# Mutating a minibinder against a nuclear transport factor 2 family protein

The target, a nuclear transport factor 2 family protein from Gammaproteobacteria: MISLGAQAKADCTTSCQLSKVNQYFDALDTVSYKGSTVADIDALISLMHDEVKYEHIEYQANFDKPAWRRAFLRNLESGRYDSATSREIRVLRTIPGKSHIAVEYAYGVNQADGSWQQQEPMLAVFGFKDGKISLIRELW

The starting design, a minibinder of 76 residues: SEEEKEKIKKERRNKVYSLIQGKDYGDEMRKKLAKILDISEEEAQKAIKDLLENPKYSDGSGIKLFIDKVVDKSMQ

In the starting complex, the binder's first helix lay against target His56, Tyr59, Ala61 and Phe63, and the following loop met target Arg70 and Arg74. Helices 3 and 4 and the loop between them covered target Arg80, Ser83, Arg87, Tyr107 and Gln119. All structures and binding effects described here were computed, and none was measured.

## 1. Asn14Arg

Binder Asn14, in helix 1, rested against target Tyr59 and hydrogen-bonded to Gln60. With Asn14Arg, the binder was predicted to hold the target about as firmly as before. Arginine touched both residues without the hydrogen bond, which suggested that the bond was dispensable. The starting design was kept.

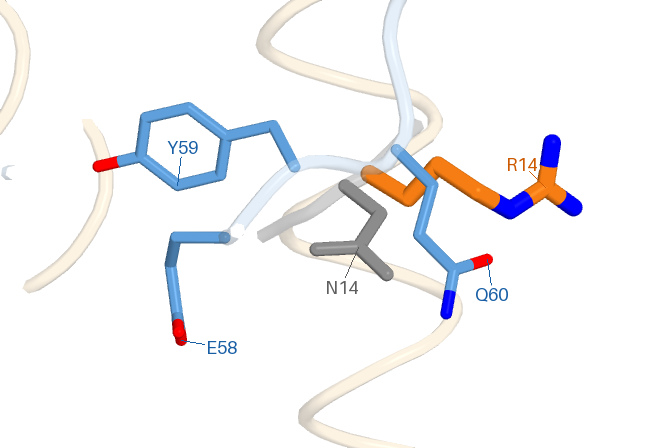
Asn14Arg beside target Glu58, Tyr59 and Gln60, with the old side chain gray, the new one orange and target residues blue. In every panel, a dashed line is a polar contact in that particular model; the description keeps to bonds found in a majority of the models.

## 2. Tyr17Val and Lys64Arg

Binder Tyr17, in helix 1, hydrogen-bonded to target Tyr54 and sat against His56, Tyr59 and Ala61. Binder Lys64, in helix 4, only grazed target Tyr59 and Trp140. Predicted affinity after both mutations stood far below that of the starting design. No reliable pose emerged. Valine may have been too small to replace the ring, but the two effects could not be separated.

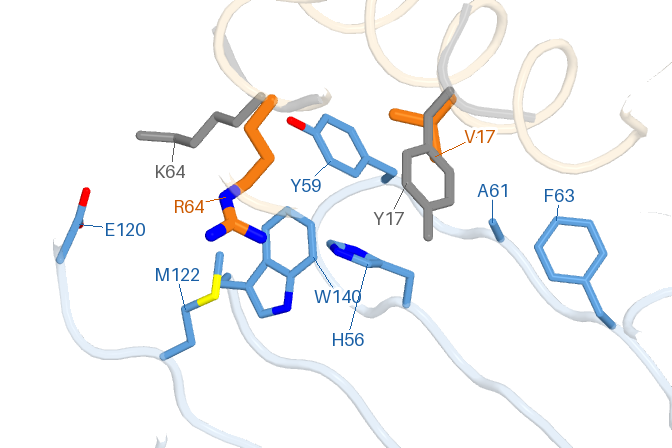
Tyr17Val and Lys64Arg laid onto the earlier pose, with target His56, Tyr59, Ala61 and Trp140.

## 3. Gln21Leu, Asp59Tyr and Ser61Val

Binder Gln21, in helix 1, touched target Phe63. Binder Asp59, in the loop before helix 4, formed a salt bridge with target Arg87, and binder Ser61, in that helix, hydrogen-bonded to target Gln119; both also met target Tyr107. On this prediction, the three mutations made binding much weaker. The mutant could not be placed with confidence, so no contacts were available to explain the loss.

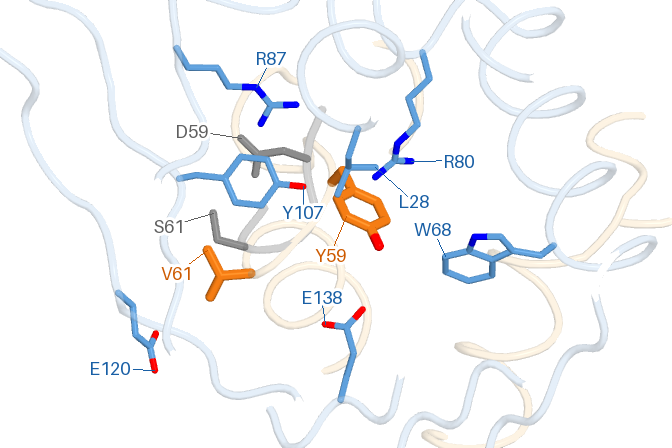
Asp59Tyr and Ser61Val with target Arg80, Arg87, Tyr107 and Glu120.

## 4. Lys23Asp

Binder Lys23, in the loop after helix 1, lay against target Arg70. Lys23Asp was predicted to improve binding, and this mutant became the best design so far. Binder Asp23 and Gln21 made backbone hydrogen bonds with target Arg74, replacing one from binder Asp24. Binder Gln21 also bonded to target Arg80, and binder Tyr25 to target Asn75. Removing a positive charge near two target arginines probably helped the loop settle.

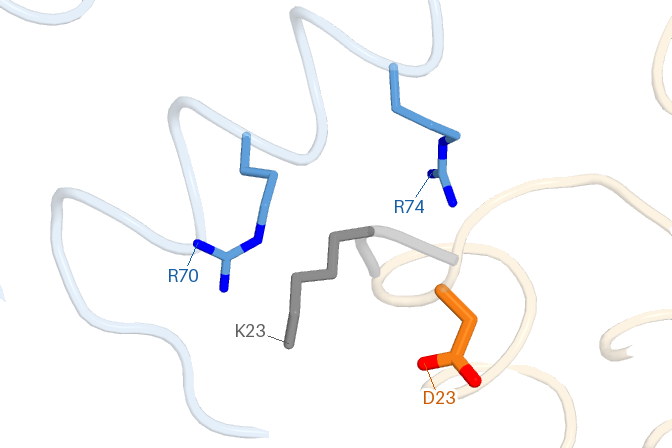
Lys23Asp with target Arg70 and Arg74.

## 5. Tyr25Phe

In the same loop, binder Tyr25 contacted target Arg74 and Ser78 and hydrogen-bonded to Asn75 and Arg80. With Tyr25Phe, the modelled binder held the target less firmly than the best design so far. Phenylalanine kept only the contact with target Arg74, suggesting that the hydroxyl helped seat the ring on this polar surface.

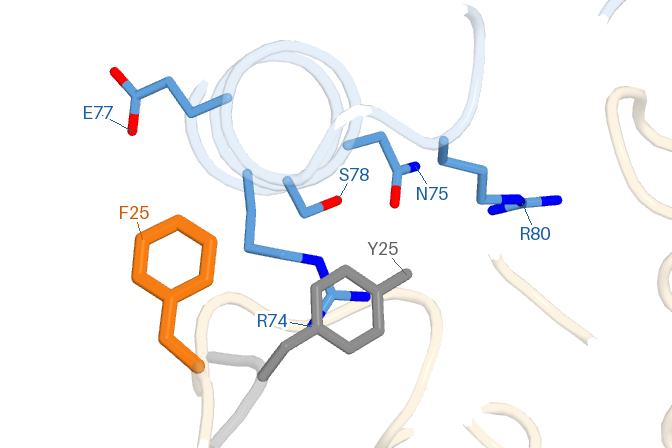
Tyr25Phe with target Arg74, Asn75, Ser78 and Arg80.

## 6. Ile20Met and Gly60Pro

Binder Ile20, in helix 1, made a backbone hydrogen bond with target Arg74. Binder Gly60, at the start of helix 4, brushed target Tyr107, Met122 and Trp140. Computed affinity after these mutations fell far below that of the best design so far. Methionine kept the backbone bond and proline pressed against all three neighbours, but binder Gln21 and Asp23 lost hydrogen bonds. Proline may have crowded the site, though neither mutation was tested alone.

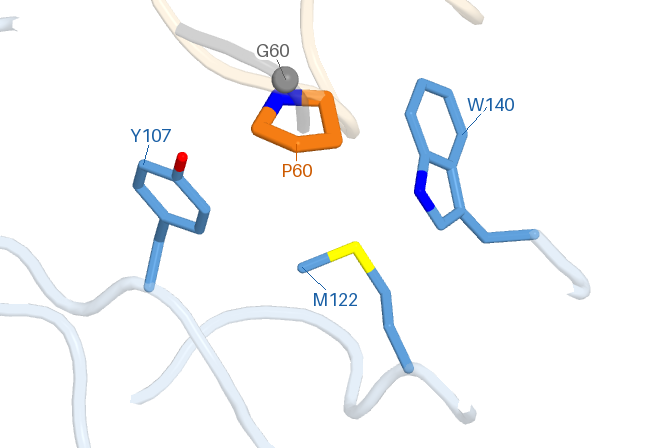
Gly60Pro with target Tyr107, Met122 and Trp140.

## 7. Ser61Tyr

Binder Ser61 touched target Tyr107 and hydrogen-bonded to Gln119. On this prediction, Ser61Tyr left binding about the same, and it was not kept. The ring reached target Tyr107, Gln119, Glu120 and Met122. There was evidently room for bulk, but lost hydrogen bonds, here and at binder Gln21 and Tyr25, may have offset the added packing.

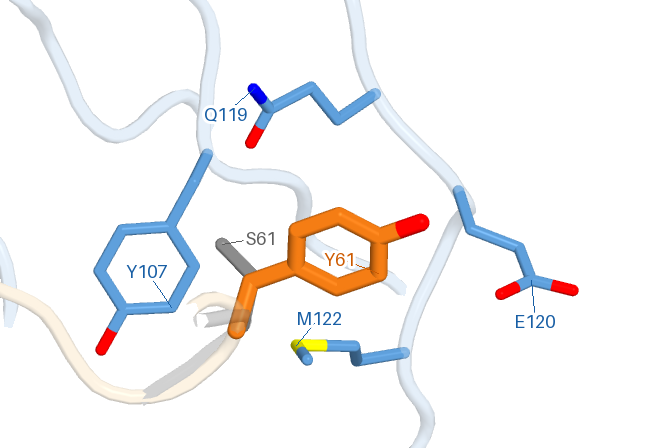
Ser61Tyr with target Tyr107, Gln119, Glu120 and Met122.

## 8. Tyr17Met

Binder Tyr17 still bonded to target Tyr54 and lay against His56, Tyr59 and Ala61. Tyr17Met was expected to impair binding severely. The mutant had no dependable pose. A flexible hydrophobic chain was apparently a poor substitute for a flat, rigid ring.

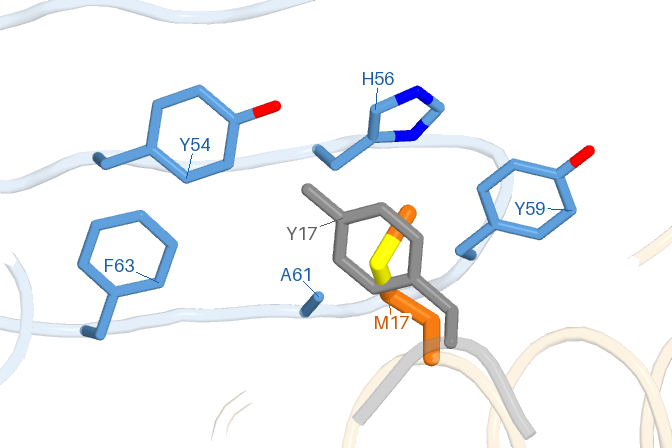
Tyr17Met with target Tyr54, His56, Tyr59, Ala61 and Phe63.

## 9. Tyr17Phe and Lys64Phe

Binder Tyr17 had those same partners, while binder Lys64 now rested on target Trp140. With phenylalanine at both positions, the binder was predicted to hold the target far less firmly. Its placement was uncertain, and this mutant alone could not distinguish the missing hydroxyl from the missing lysine.

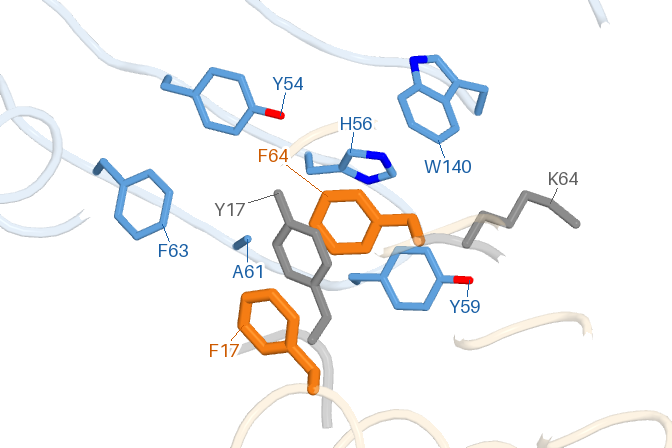
Tyr17Phe and Lys64Phe with target Tyr54, His56, Tyr59 and Trp140.

## 10. Tyr17Phe

Alone, Tyr17Phe removed the binder hydroxyl that bonded to target Tyr54. Predicted affinity stood below that of the best design so far. The ring still met target His56, Tyr59 and Ala61, which probably explained why it fared better than methionine, although binder Gln21 lost its bond to target Arg80. The larger drop in the preceding mutant implied that Lys64Phe had added a cost of its own.

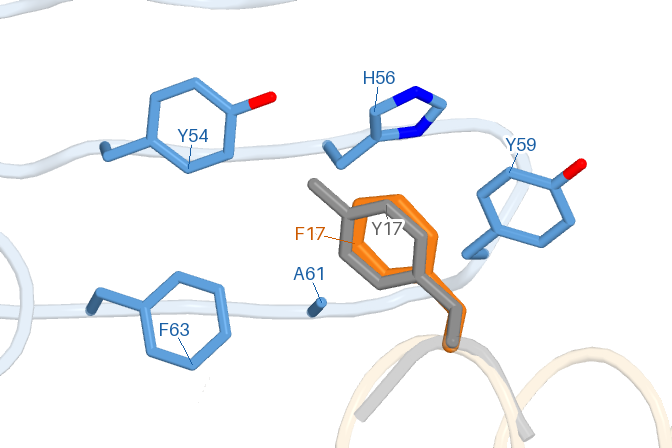
Tyr17Phe with target Tyr54, His56, Tyr59, Ala61 and Phe63.

## 11. Asp59Ala

Binder Asp59 paired with target Arg87 and leaned on Tyr107. On this prediction, Asp59Ala made binding much weaker. Alanine touched only target Tyr107, and the hydrogen bonds around the end of binder helix 1 rearranged. The likely cause was that a methyl group offered target Arg87 neither an opposite charge nor a surface to pack against.

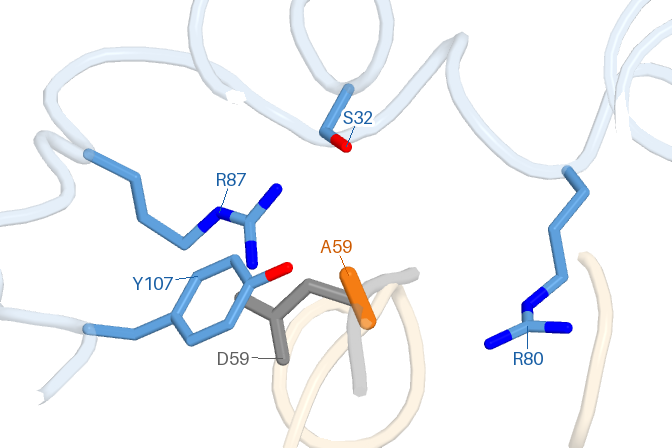
Asp59Ala with target Ser32, Arg80, Arg87 and Tyr107.

## 12. Ile67Leu

Binder Ile67, in helix 4, sat against target Tyr59. Ile67Leu was predicted to impair binding. Leucine kept that contact, binder Lys10 gained a salt bridge with target Glu58, and binder Gln21 lost its backbone bond with target Arg74. These changes did not clearly explain the result; isoleucine's branching may simply have fitted better.

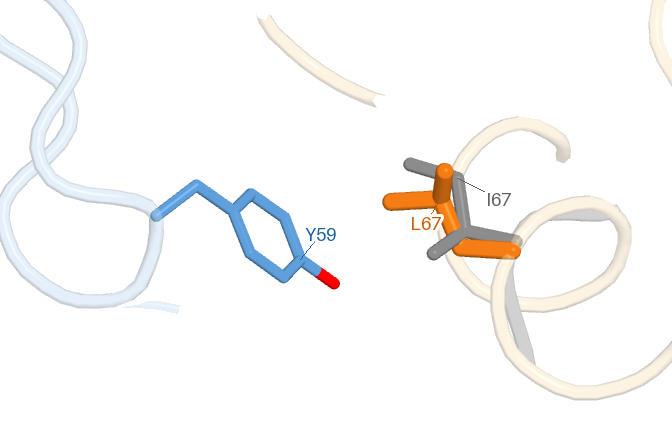
Ile67Leu with target Tyr59.

## 13. Asp59Tyr and Ser61Leu

Binder Asp59 held its salt bridge with target Arg87, binder Ser61 bonded to target Gln119, and both touched target Tyr107. With Asp59Tyr and Ser61Leu, the modelled binder held the target more firmly, and it became the best design so far. The new tyrosine lay against target Arg87, Tyr107, Val109 and Gln119, while leucine reached target Glu120, Met122 and Trp140. Broader hydrophobic packing plausibly outweighed the lost polar bonds, although neither mutation could be credited separately.

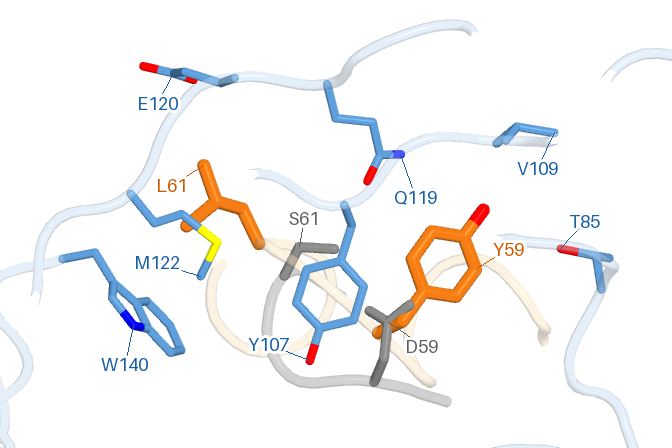
Asp59Tyr and Ser61Leu with target Tyr107, Val109, Gln119, Met122 and Trp140.

## 14. Asn14Ile and Ser18Asn

In helix 1, binder Asn14 touched target Tyr59 and bonded to Gln60, while binder Ser18 scarcely reached target Ala61 and Phe63. Computed affinity after Asn14Ile and Ser18Asn rose above that of the best design so far, and both were carried forward. Isoleucine packed against target Tyr59 and Gln60. The new asparagine met target Ala61 and hydrogen-bonded to the backbone of target Tyr59. Together they probably fitted this patch more closely.

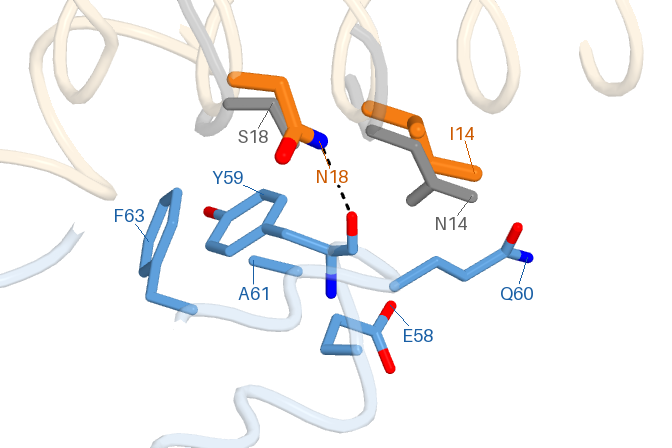
Asn14Ile and Ser18Asn with target Tyr59, Gln60, Ala61 and Phe63.

## 15. Tyr17Leu and Tyr25Asn

At this stage, binder Tyr17 lay against target His56, Tyr59 and Ala61, and binder Tyr25 against target Arg74, both without their earlier hydrogen bonds. On this prediction, Tyr17Leu with Tyr25Asn made binding far weaker. No trustworthy pose was obtained. The result matched the other losses of the ring at binder position 17, though Tyr25Asn may have contributed.

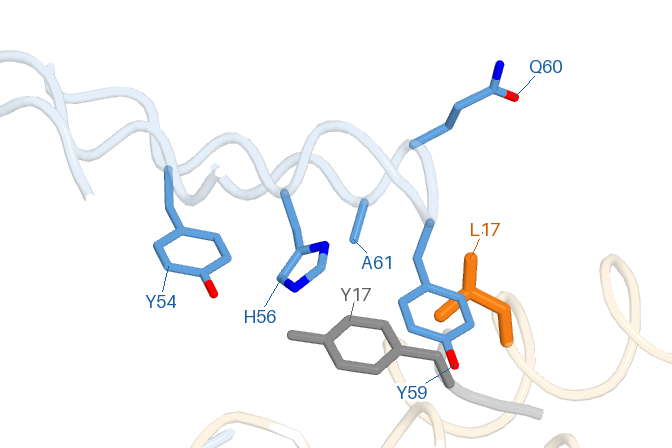
Tyr17Leu with target Tyr54, His56, Tyr59, Gln60 and Ala61.

## 16. Gln21Met, Asp23Val and Tyr59Asp

Binder Gln21 hydrogen-bonded to target Arg80, and binder Asp23 had a salt bridge with target Arg70 and a backbone bond with Arg74. Binder Tyr59 touched target Tyr107, Val109 and Gln119. Together, the three mutations were predicted to improve binding, giving a new best design so far.

Methionine met target Phe63 and made a backbone bond with Arg74, which valine only skimmed. The restored aspartate regained the salt bridge with target Arg87. Backbone bonds also formed from binder Tyr57 and Asp59 to target Arg80, and from binder Gly60 to target Tyr107. Any of these could have contributed, and a negative charge at binder position 23 appeared unnecessary.

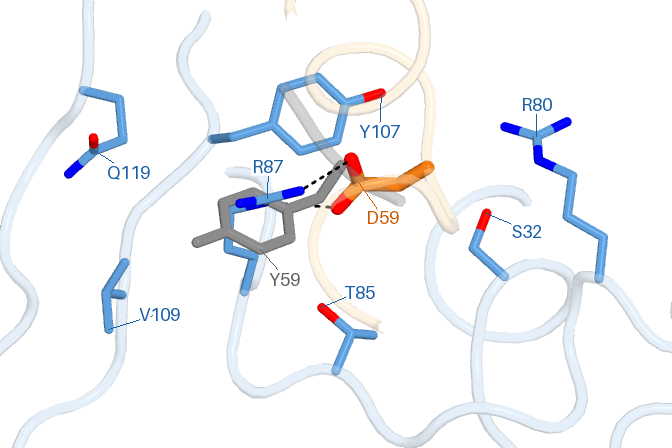
Binder Tyr59Asp with target Arg80, Arg87, Tyr107, Val109 and Gln119.

## 17. Arg13Val, Pro55Thr and Gly62Glu

Binder Arg13, in helix 1, rested on target Tyr59, and binder Pro55, in the loop after helix 3, on target Ser83. Binder Gly62, in helix 4, grazed target Arg87. With all three mutated, the binder was expected to hold the target far less firmly. Valine kept its contact, but threonine hardly reached target Ser83 and glutamate only brushed target Gln119. Binder Glu53, Asp59 and Gly60 lost backbone bonds to the target, so replacing the proline or glycine may have reshaped the loop.

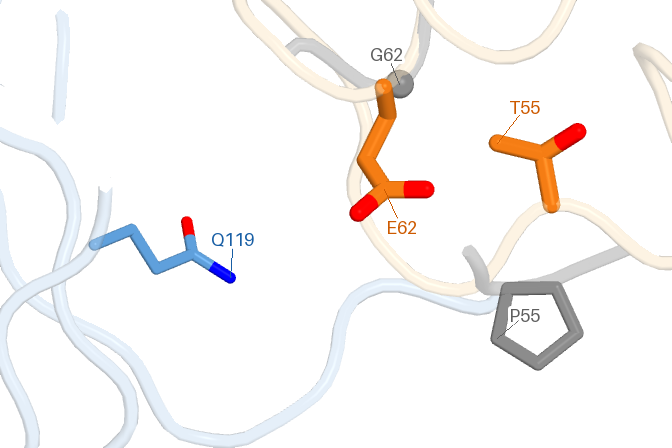
Pro55Thr and Gly62Glu with target Gln119, the old binder laid onto the new pose.

## 18. Ile67Tyr

Binder Ile67 still lay against target Tyr59. Predicted affinity after Ile67Tyr stood far below that of the best design so far. Tyrosine kept the contact, but binder Asp59 lost its backbone bond with target Arg80, and binder Lys64 its salt bridge with target Glu120. The larger ring may have displaced helix 4, consistent with a position sensitive even to leucine.

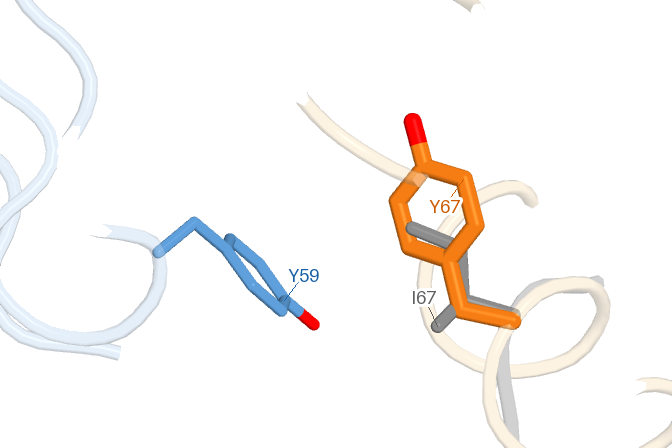
Ile67Tyr with target Tyr59.

## The final design and what the target wants

The best design overall was mutant 16, predicted to bind far more strongly than the start. It carried Asn14Ile, Ser18Asn, Gln21Met, Lys23Val and Ser61Leu.

Final sequence: SEEEKEKIKKERRIKVYNLIMGVDYGDEMRKKLAKILDISEEEAQKAIKDLLENPKYSDGLGIKLFIDKVVDKSMQ

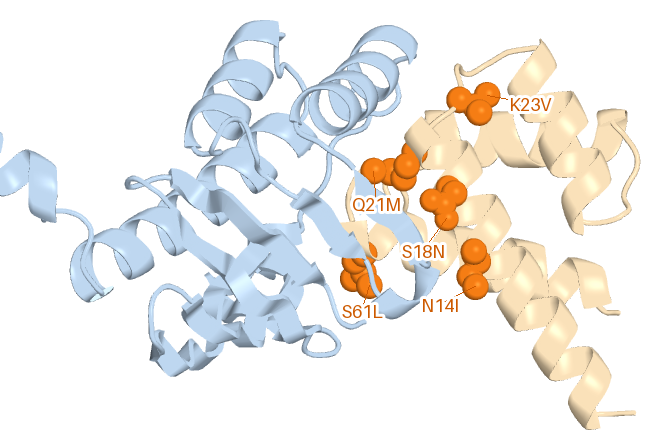
The whole final complex, with the target pale blue, the binder pale orange and side chains that differ from the start as orange spheres.

Around target Tyr59, the predictions favored an aromatic ring at binder position 17, with tyrosine ahead of phenylalanine, although the final pose lacked its hydrogen bond to target Tyr54. They preferred isoleucine at binder position 67, and binder Ile14 and Asn18 as a pair. Binder Met21, introduced with other mutations, covered target Phe63.

Near target Arg70 and Arg74, they favored tyrosine at binder position 25 and an acidic or neutral residue in place of lysine at 23. Target Arg87 seemed to need a partner at binder position 59: aspartate for a salt bridge or, alongside binder Leu61, tyrosine for packing. That leucine reached target Met122, while binder Lys64 met target Glu120 and Trp140.

The predictions argued against removing the ring at binder position 17, shrinking 59 to alanine, or placing an aromatic residue at 67 and probably 64. On the less direct evidence of combined mutations, they also favored keeping binder Pro55, Gly60 and Gly62, which likely shaped the backbone that hydrogen-bonded to the target.